# Mutating an antibody Fv against a Rap1a immunity protein domain

The target was a Rap1a immunity protein domain-containing protein. The antibody's site on it was mostly helical, with a few loop residues, and mixed hydrophobic patches with charged and polar side chains.

Target sequence: MRLLPLVIMLSACAVCQAQGTRTWHFTGAELVAALEGRMPSELRDASRSRQFSSSYAQAYVVGIADQTQGTVWCTPTGVLPHELKDRVYSYLSKLPTSRLAENAGPLVSEALHQAFACR

Starting Fv: VH: QVQLVQSGAEVKKPGASVKVSCKASGYTFASLTFNWMRQAPGQGLEWMGWINRVDGKTKYADKFQGRVTFTLDTSISTAYMELSRLRSDDTAVYYCARQGGADTFQFAYWGQGTLVTVSS VL: DVVMTQSPLSLPVTLGQPASISCRSSQSLLFDDDNTLLHWYLQKPGQSPQLLIYKVSNRASGVPDRFSGSGSGTDFTLKISRVEAEDVGVYYCMQGLAEPETFGQGTKLEIK

Predicted structure:
């Protein structure tokens, strides 16, 4: 992959991806842990640590929901963040352990599609 | 339905160890953790800690730190609690339990309990 | 640790009469604007605890509507509008705000 810049603009990313390091943030299991208030943090106060974990997980879910609204999932009415979080938690909690090792992003999309399918 | 099935009652002498199992079945992955509680005869409930079934991380209540060990056998969806250097005041019913939802932090699913009797 | 204090510890009740159990926490159990992490369990004789009420006032699945919960901050109440024979057992409040999760001492409900 030491070819000319002109041709390589698209190819160079493939070589970077071959390094074997995870390039995405959460596995499904890590997201479930965060939803359960168990995401690692430096906070010493146990209740603040749970609040941080819960808020972080909610933001992760809502970010994916906003990106995919109208394509992956739909609703004629607004859906509150805690409702999205509850549906995602319910979906992930039923998955086998092997699925929970996957990137959480697509798993959230699956959960939202199951709960709020378009059409 | 979530079901948690624990191993049978045990009688132990002081100084021994006991290992209690908790097997999850059904679509029973409602939570990533197995929590452990105990209840001495005529007493209330006491939280002992948890183990995360995916990465094996543990948290032990301070009272039990150094005497309790939680382990897993993920191939059969089973968690274990081992309590060492048993004393007569460790006589109790031991429960495993799992959380029922996000942000609720309640124990919605309980095993049937395992009586451990420590006597000379 | 968060200390949970129940009263009364013993509650004899006549069938068909109302019952009320108080739970007080040593600190506010408010988690966020919508969630207070106070839960109620019933342990019937010879059984495991079962979730009765979660987050102050939400009945768990299968729990009859004669059970209700209320309260905020540090003071909480479980009410049974008309006690039935099957309601006998020990009632526990529990906080989910902070590890270690802690339970009240229990309230033993008995039929007079």

All structures and binding effects here came from prediction, so they are plausible estimates rather than measurements. HC and LC mark the antibody's heavy and light chains, each numbered sequentially. Every step was compared with the parent sequence, meaning the best design up to that point.

## Step 1: HC A to P at position 30 and F to D at position 105

This pair was predicted to weaken binding greatly and was dropped. HC A30 had made a backbone hydrogen bond to target Y89, while HC F105 lay against target E36, G37 and R50. The mutant could not be placed reliably. An acid near target E36 or a proline constraining CDR-H1 could have been responsible.

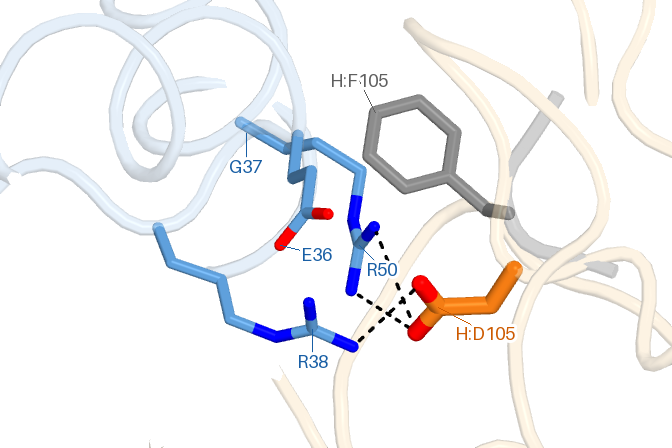
HC F to D at position 105 (old side chain gray, new orange), with target E36, G37, R38 and R50 in blue. These views use one predicted model apiece and draw its polar contacts as dashes; only those that persist from model to model count as bonds in the text.

## Step 2: HC F to K at position 29 and Q to E at position 99

Predicted binding was essentially unchanged, so the parent sequence stayed. HC E99 replaced a hydrogen bond to target R38 with a salt bridge, but also put negative charge beside target E36, and the two effects may have cancelled. HC position 29 only grazed the target with either residue.

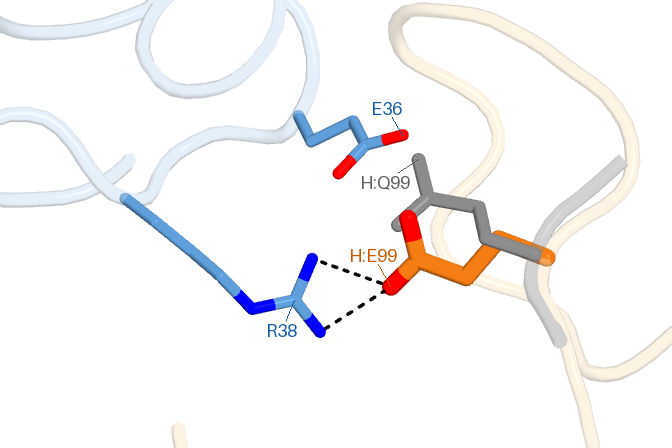
HC Q to E at position 99, with target E36 and R38.

## Step 3: HC R to K at position 53 and F to W at position 105

These mutations made little difference to predicted binding and were not kept. HC W105 preserved the phenylalanine's packing and added a hydrogen bond to the backbone of target E36. Possibly offsetting that, HC K53 lacked the arginine's bond to target T97, and HC S31 lost its bond to target E36.

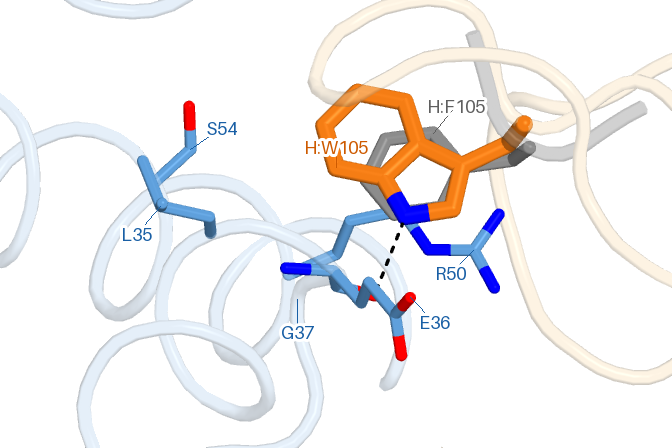
HC F to W at position 105, with target E36, G37 and R50.

## Step 4: HC Q to L at position 99, LC E to Y at position 101

The combination was predicted to weaken binding sharply and was discarded. HC Q99 had hydrogen-bonded to target R38, and LC E101 had formed a salt bridge with target R50. No trustworthy complex emerged, but leucine's side chain cannot hydrogen-bond and tyrosine is uncharged, so both arginines plausibly lost a partner.

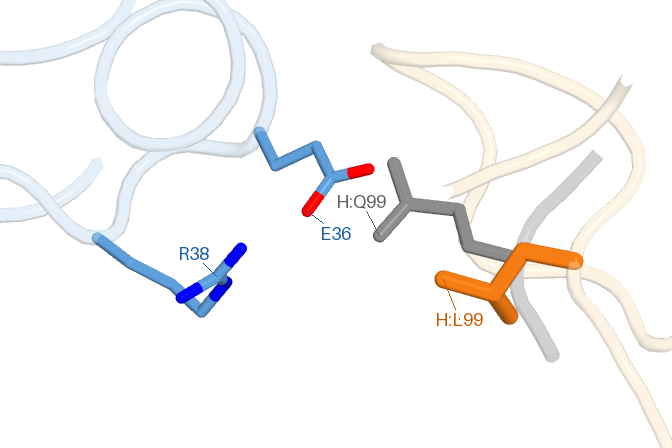
HC Q to L at position 99, with target E36 and R38.

## Step 5: HC F to Y at position 29 and G to V at position 101

Binding was predicted to weaken, and the parent sequence stood. Before and after, HC position 29 only brushed target S93 and K94, as HC position 101 did target Y89. HC T28 gained packing against target K94, so the contacts did not explain the decline.

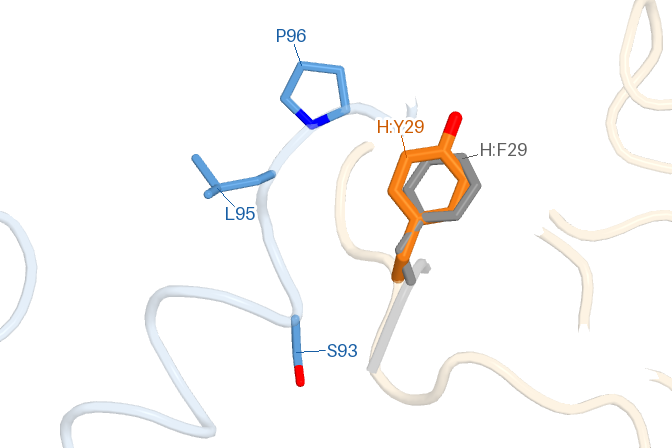
HC F to Y at position 29, with target S93, L95 and P96.

## Step 6: HC N to F at position 52, LC A to G at position 98

This pair was predicted to strengthen binding, and both mutations entered the parent sequence. HC N52 in CDR-H2 had made no consistent contact, whereas phenylalanine reached target A29, V32 and R38. LC G98 gave up most of the alanine's contact with target A46 and S47.

CDR-H1 also adjusted: HC L32 gained packing against target S93 and L100, and hydrogen bonding to target E36 passed from HC S31 and L32 to HC T33. Covering a hydrophobic patch with a ring seemed the likeliest benefit, although neither mutation was tested alone.

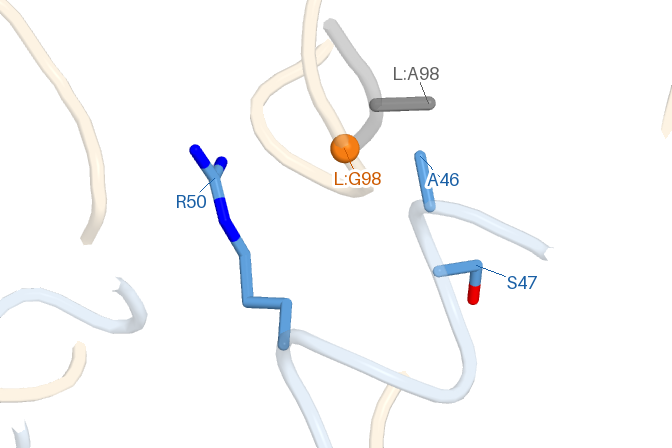
LC A to G at position 98, with target A46, S47 and R50.

## Step 7: HC S to N at position 31 and L to K at position 32

Together these CDR-H1 mutations were predicted to strengthen binding, and they were carried forward. HC S31 had lacked a stable partner. The asparagine hydrogen-bonded to target T97 and the backbones of L92 and L95, made a backbone-to-backbone bond with target S93, and packed against S93 and L100.

HC K32 rested on target Y89 and S93, where leucine had touched V32, S93 and L100. An amide suits exposed backbone because it both donates and accepts hydrogen bonds, though the lysine may have helped position it.

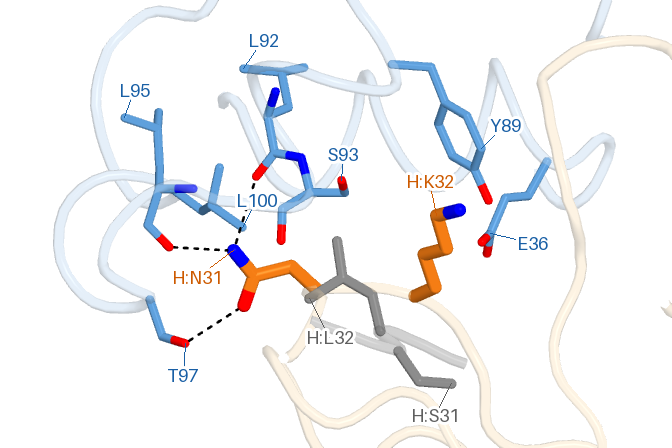
HC S to N at position 31 and L to K at position 32, with the old binder overlaid on the new pose near target Y89, L92, S93, L95 and T97.

## Step 8: HC T to K at position 28 and A to L at position 30

Predicted binding held level, and neither mutation was adopted. The old residues had only skimmed target S93 and K94, and the longer ones added just glancing contacts with target S93 and T97. Both positions seemed too peripheral for extra length to help.

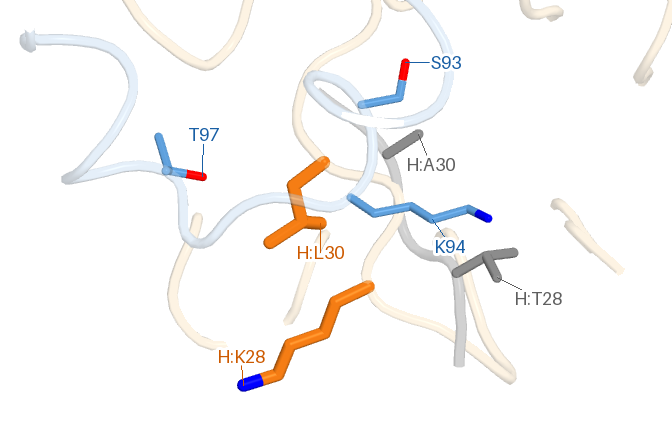
HC T to K at position 28 and A to L at position 30, with target S93, K94 and T97.

## Step 9: HC T to H at position 33 and F to I at position 105

No clear change in binding was predicted, so the parent sequence remained. HC H33 still engaged target E36 and R38 and also reached A33, while HC I105 lost the ring's contacts with target E36, G37 and R50. New interactions from HC Q99 and LC E99 to target R38 may have helped compensate.

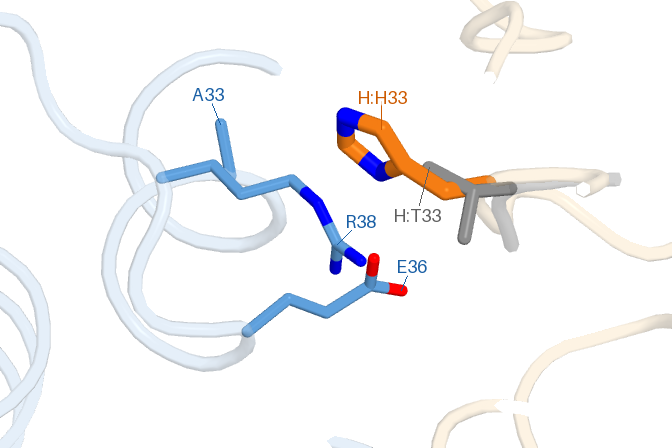
HC T to H at position 33, with target A33, E36 and R38.

## Step 10: HC F to Y at position 52, LC F to S at position 31

These mutations were predicted to weaken binding and were left behind. HC Y52 kept the packing against target V32 and R38 and added a hydrogen bond to the backbone of target A29. LC F31 had covered target R50, Q51 and S54, but serine reached only Q51, and HC D103 lost its bond to target S54. Removing the LC ring looked the more probable cause.

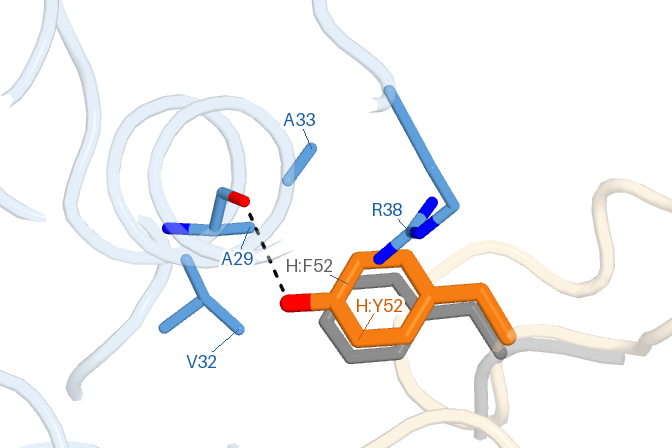
HC F to Y at position 52, with target A29, V32 and R38.

## Step 11: HC F to R at position 52, LC L to K at position 30

Weaker binding was predicted, and the pair was dropped. HC R52 traded the ring's packing against target V32 and R38 for contact with target A33 and a hydrogen bond to the R38 backbone. LC position 30 had no lasting contact either way, which suggested that arginine was a poorer cover for the hydrophobic patch.

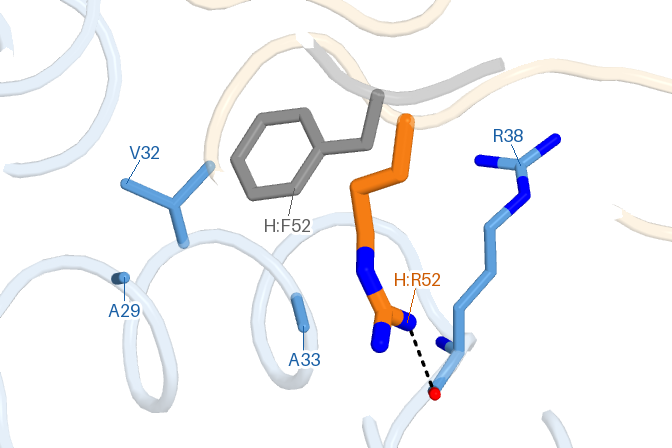
HC F to R at position 52, with target V32, A33 and R38.

## Step 12: HC F to V at position 52, LC G to Q at position 98

This variant was predicted to weaken binding substantially and was not retained. HC V52 lost target V32 and scarcely reached R38, presumably being too short. LC Q98 packed against target A46 and S47, which glycine had only brushed, but that added contact did not rescue the design and may have reflected crowding.

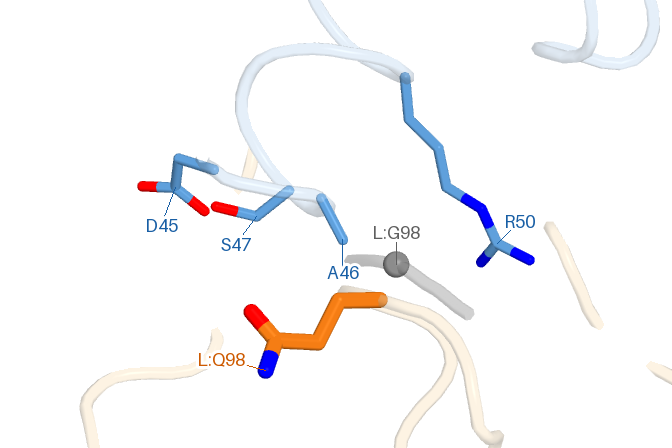
LC G to Q at position 98, with target A46, S47 and R50.

## Step 13: LC F to S at position 31 and E to R at position 99

Binding was predicted to weaken markedly, leaving the parent sequence in place. LC S31 again kept only target Q51 of the ring's partners, and LC R99 lost the glutamate's salt bridge to target R50. The decline exceeded that of step 10, which shared the serine, hinting that the charge reversal carried its own cost.

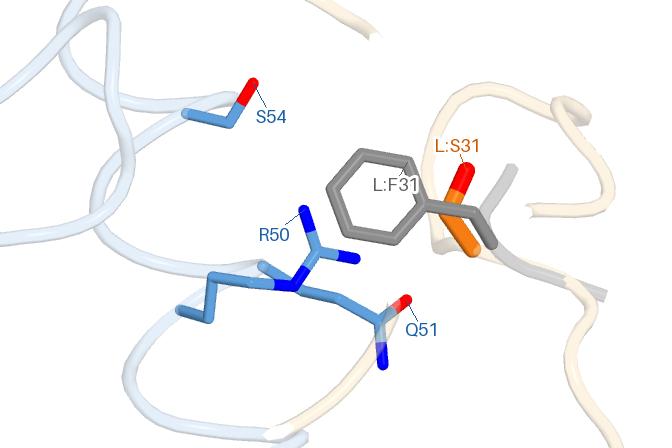
LC F to S at position 31, with target R50, Q51 and S54.

## Step 14: HC A to P at position 30 and F to Y at position 52

The pair was about neutral for predicted binding and was not kept. HC P30 grazed target S93 as alanine had, and HC Y52 again preserved the ring's packing while bonding to the backbone of target A29. This tolerance pointed toward LC S31 as the problem in step 10. It also implicated HC D105 in step 1, more tentatively because the parent sequence had since changed.

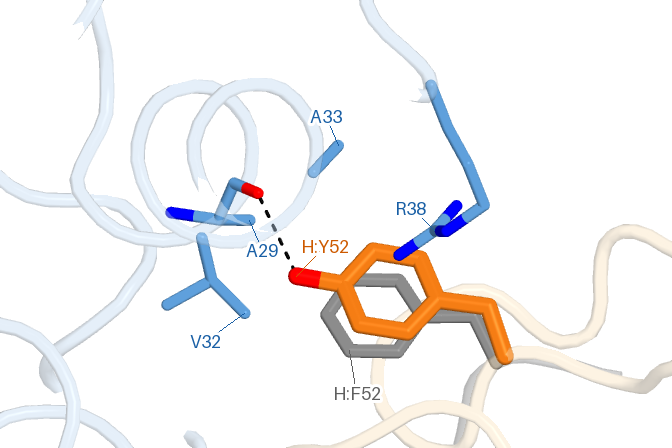
HC F to Y at position 52, with target A29, V32, A33 and R38.

## Step 15: LC G to A at position 96 and G to H at position 98

Replacing both CDR-L3 glycines was predicted to weaken binding severely, so they stayed. Local contacts explained little: LC A96 kept the backbone hydrogen bond to target R50, and LC H98, like glycine, hardly met the target. Elsewhere some contacts formed, while HC bonds to target E36 and D86 disappeared. The loop may have needed glycine's small size or flexibility to seat the Fv.

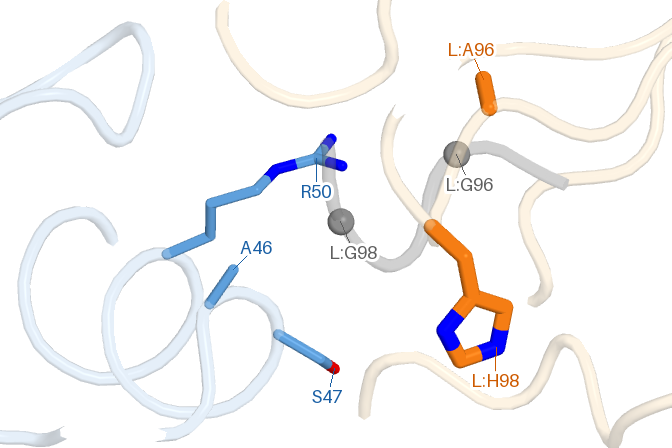
LC G to A at position 96 and G to H at position 98, with target A46, S47 and R50.

## Step 16: HC Q to R at position 99 and A to L at position 102

These CDR-H3 mutations were predicted to strengthen binding and joined the parent sequence. HC L102 kept the alanine's packing against target K85 and Y89 and extended to L35, though a backbone hydrogen bond to target D86 was lost. HC Q99 had made only faint contacts by then, and arginine brought a like charge near target R50. Extra hydrophobic burial may have outweighed that repulsion, but the two contributions were not separated.

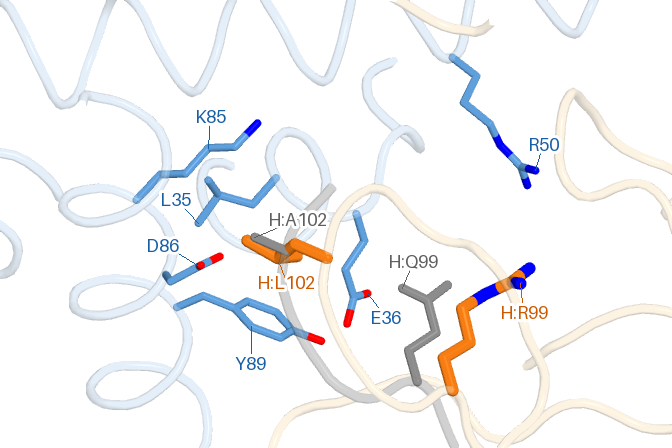
HC Q to R at position 99 and A to L at position 102, with target L35, R50, K85 and Y89.

## Step 17: LC L to N at position 97 and G to Y at position 98

A large weakening of binding was predicted, and both mutations were discarded. LC N97 lost the leucine's packing against target S47, which LC Y98 now contacted instead. LC F31 also lost its packing against target R50, and HC D103 its bond to target S54, consistent with a bulky residue disturbing the neighboring loops.

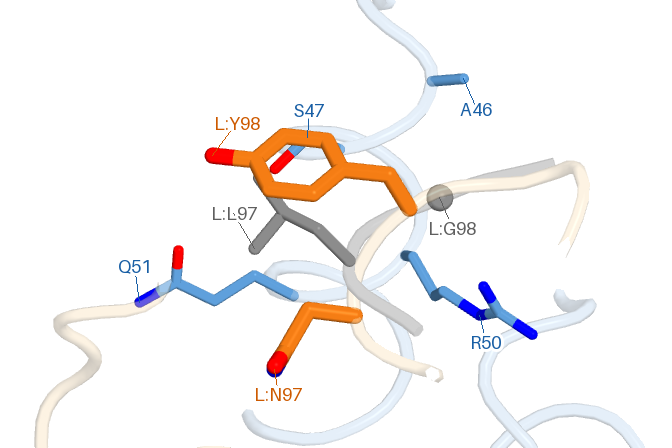
LC L to N at position 97 and G to Y at position 98, with target A46, S47, R50 and Q51.

## The final design and what the target wanted

The best design came from step 16 and was predicted to bind far more strongly than the starting Fv. Its new residues were HC N31, K32, F52, R99 and L102, plus LC G98.

Final Fv: VH: QVQLVQSGAEVKKPGASVKVSCKASGYTFANKTFNWMRQAPGQGLEWMGWIFRVDGKTKYADKFQGRVTFTLDTSISTAYMELSRLRSDDTAVYYCARRGGLDTFQFAYWGQGTLVTVSS VL: DVVMTQSPLSLPVTLGQPASISCRSSQSLLFDDDNTLLHWYLQKPGQSPQLLIYKVSNRASGVPDRFSGSGSGTDFTLKISRVEAEDVGVYYCMQGLGEPETFGQGTKLEIK

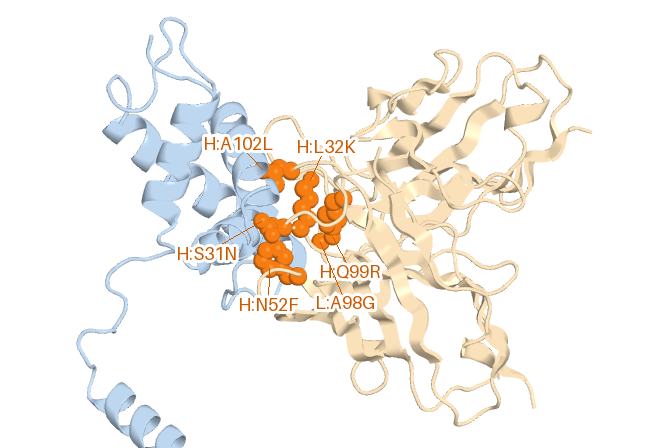
The final complex, with the target pale blue, the binder pale orange and side chains that differ from the start as orange spheres.

On the HC, the predictions favored an aromatic ring at position 52 over target A29, V32 and R38, and an amide at position 31, paired with K32, to bond with the target backbone around L92 to L95. They also favored HC leucine 102 against target L35, K85 and Y89, tested only alongside HC R99. The acidic HC D103 paired with target K85 and S54 but was never varied.

On the LC, they favored surrounding target R50 with an aromatic ring at position 31 and acids at positions 99 and 101, while keeping glycines at positions 96 and 98. As far as paired mutations could show, the changes to avoid were bulk at LC position 98, loss of those LC acids or that ring, a short or charged side chain at HC position 52, and probably an acid at HC position 105.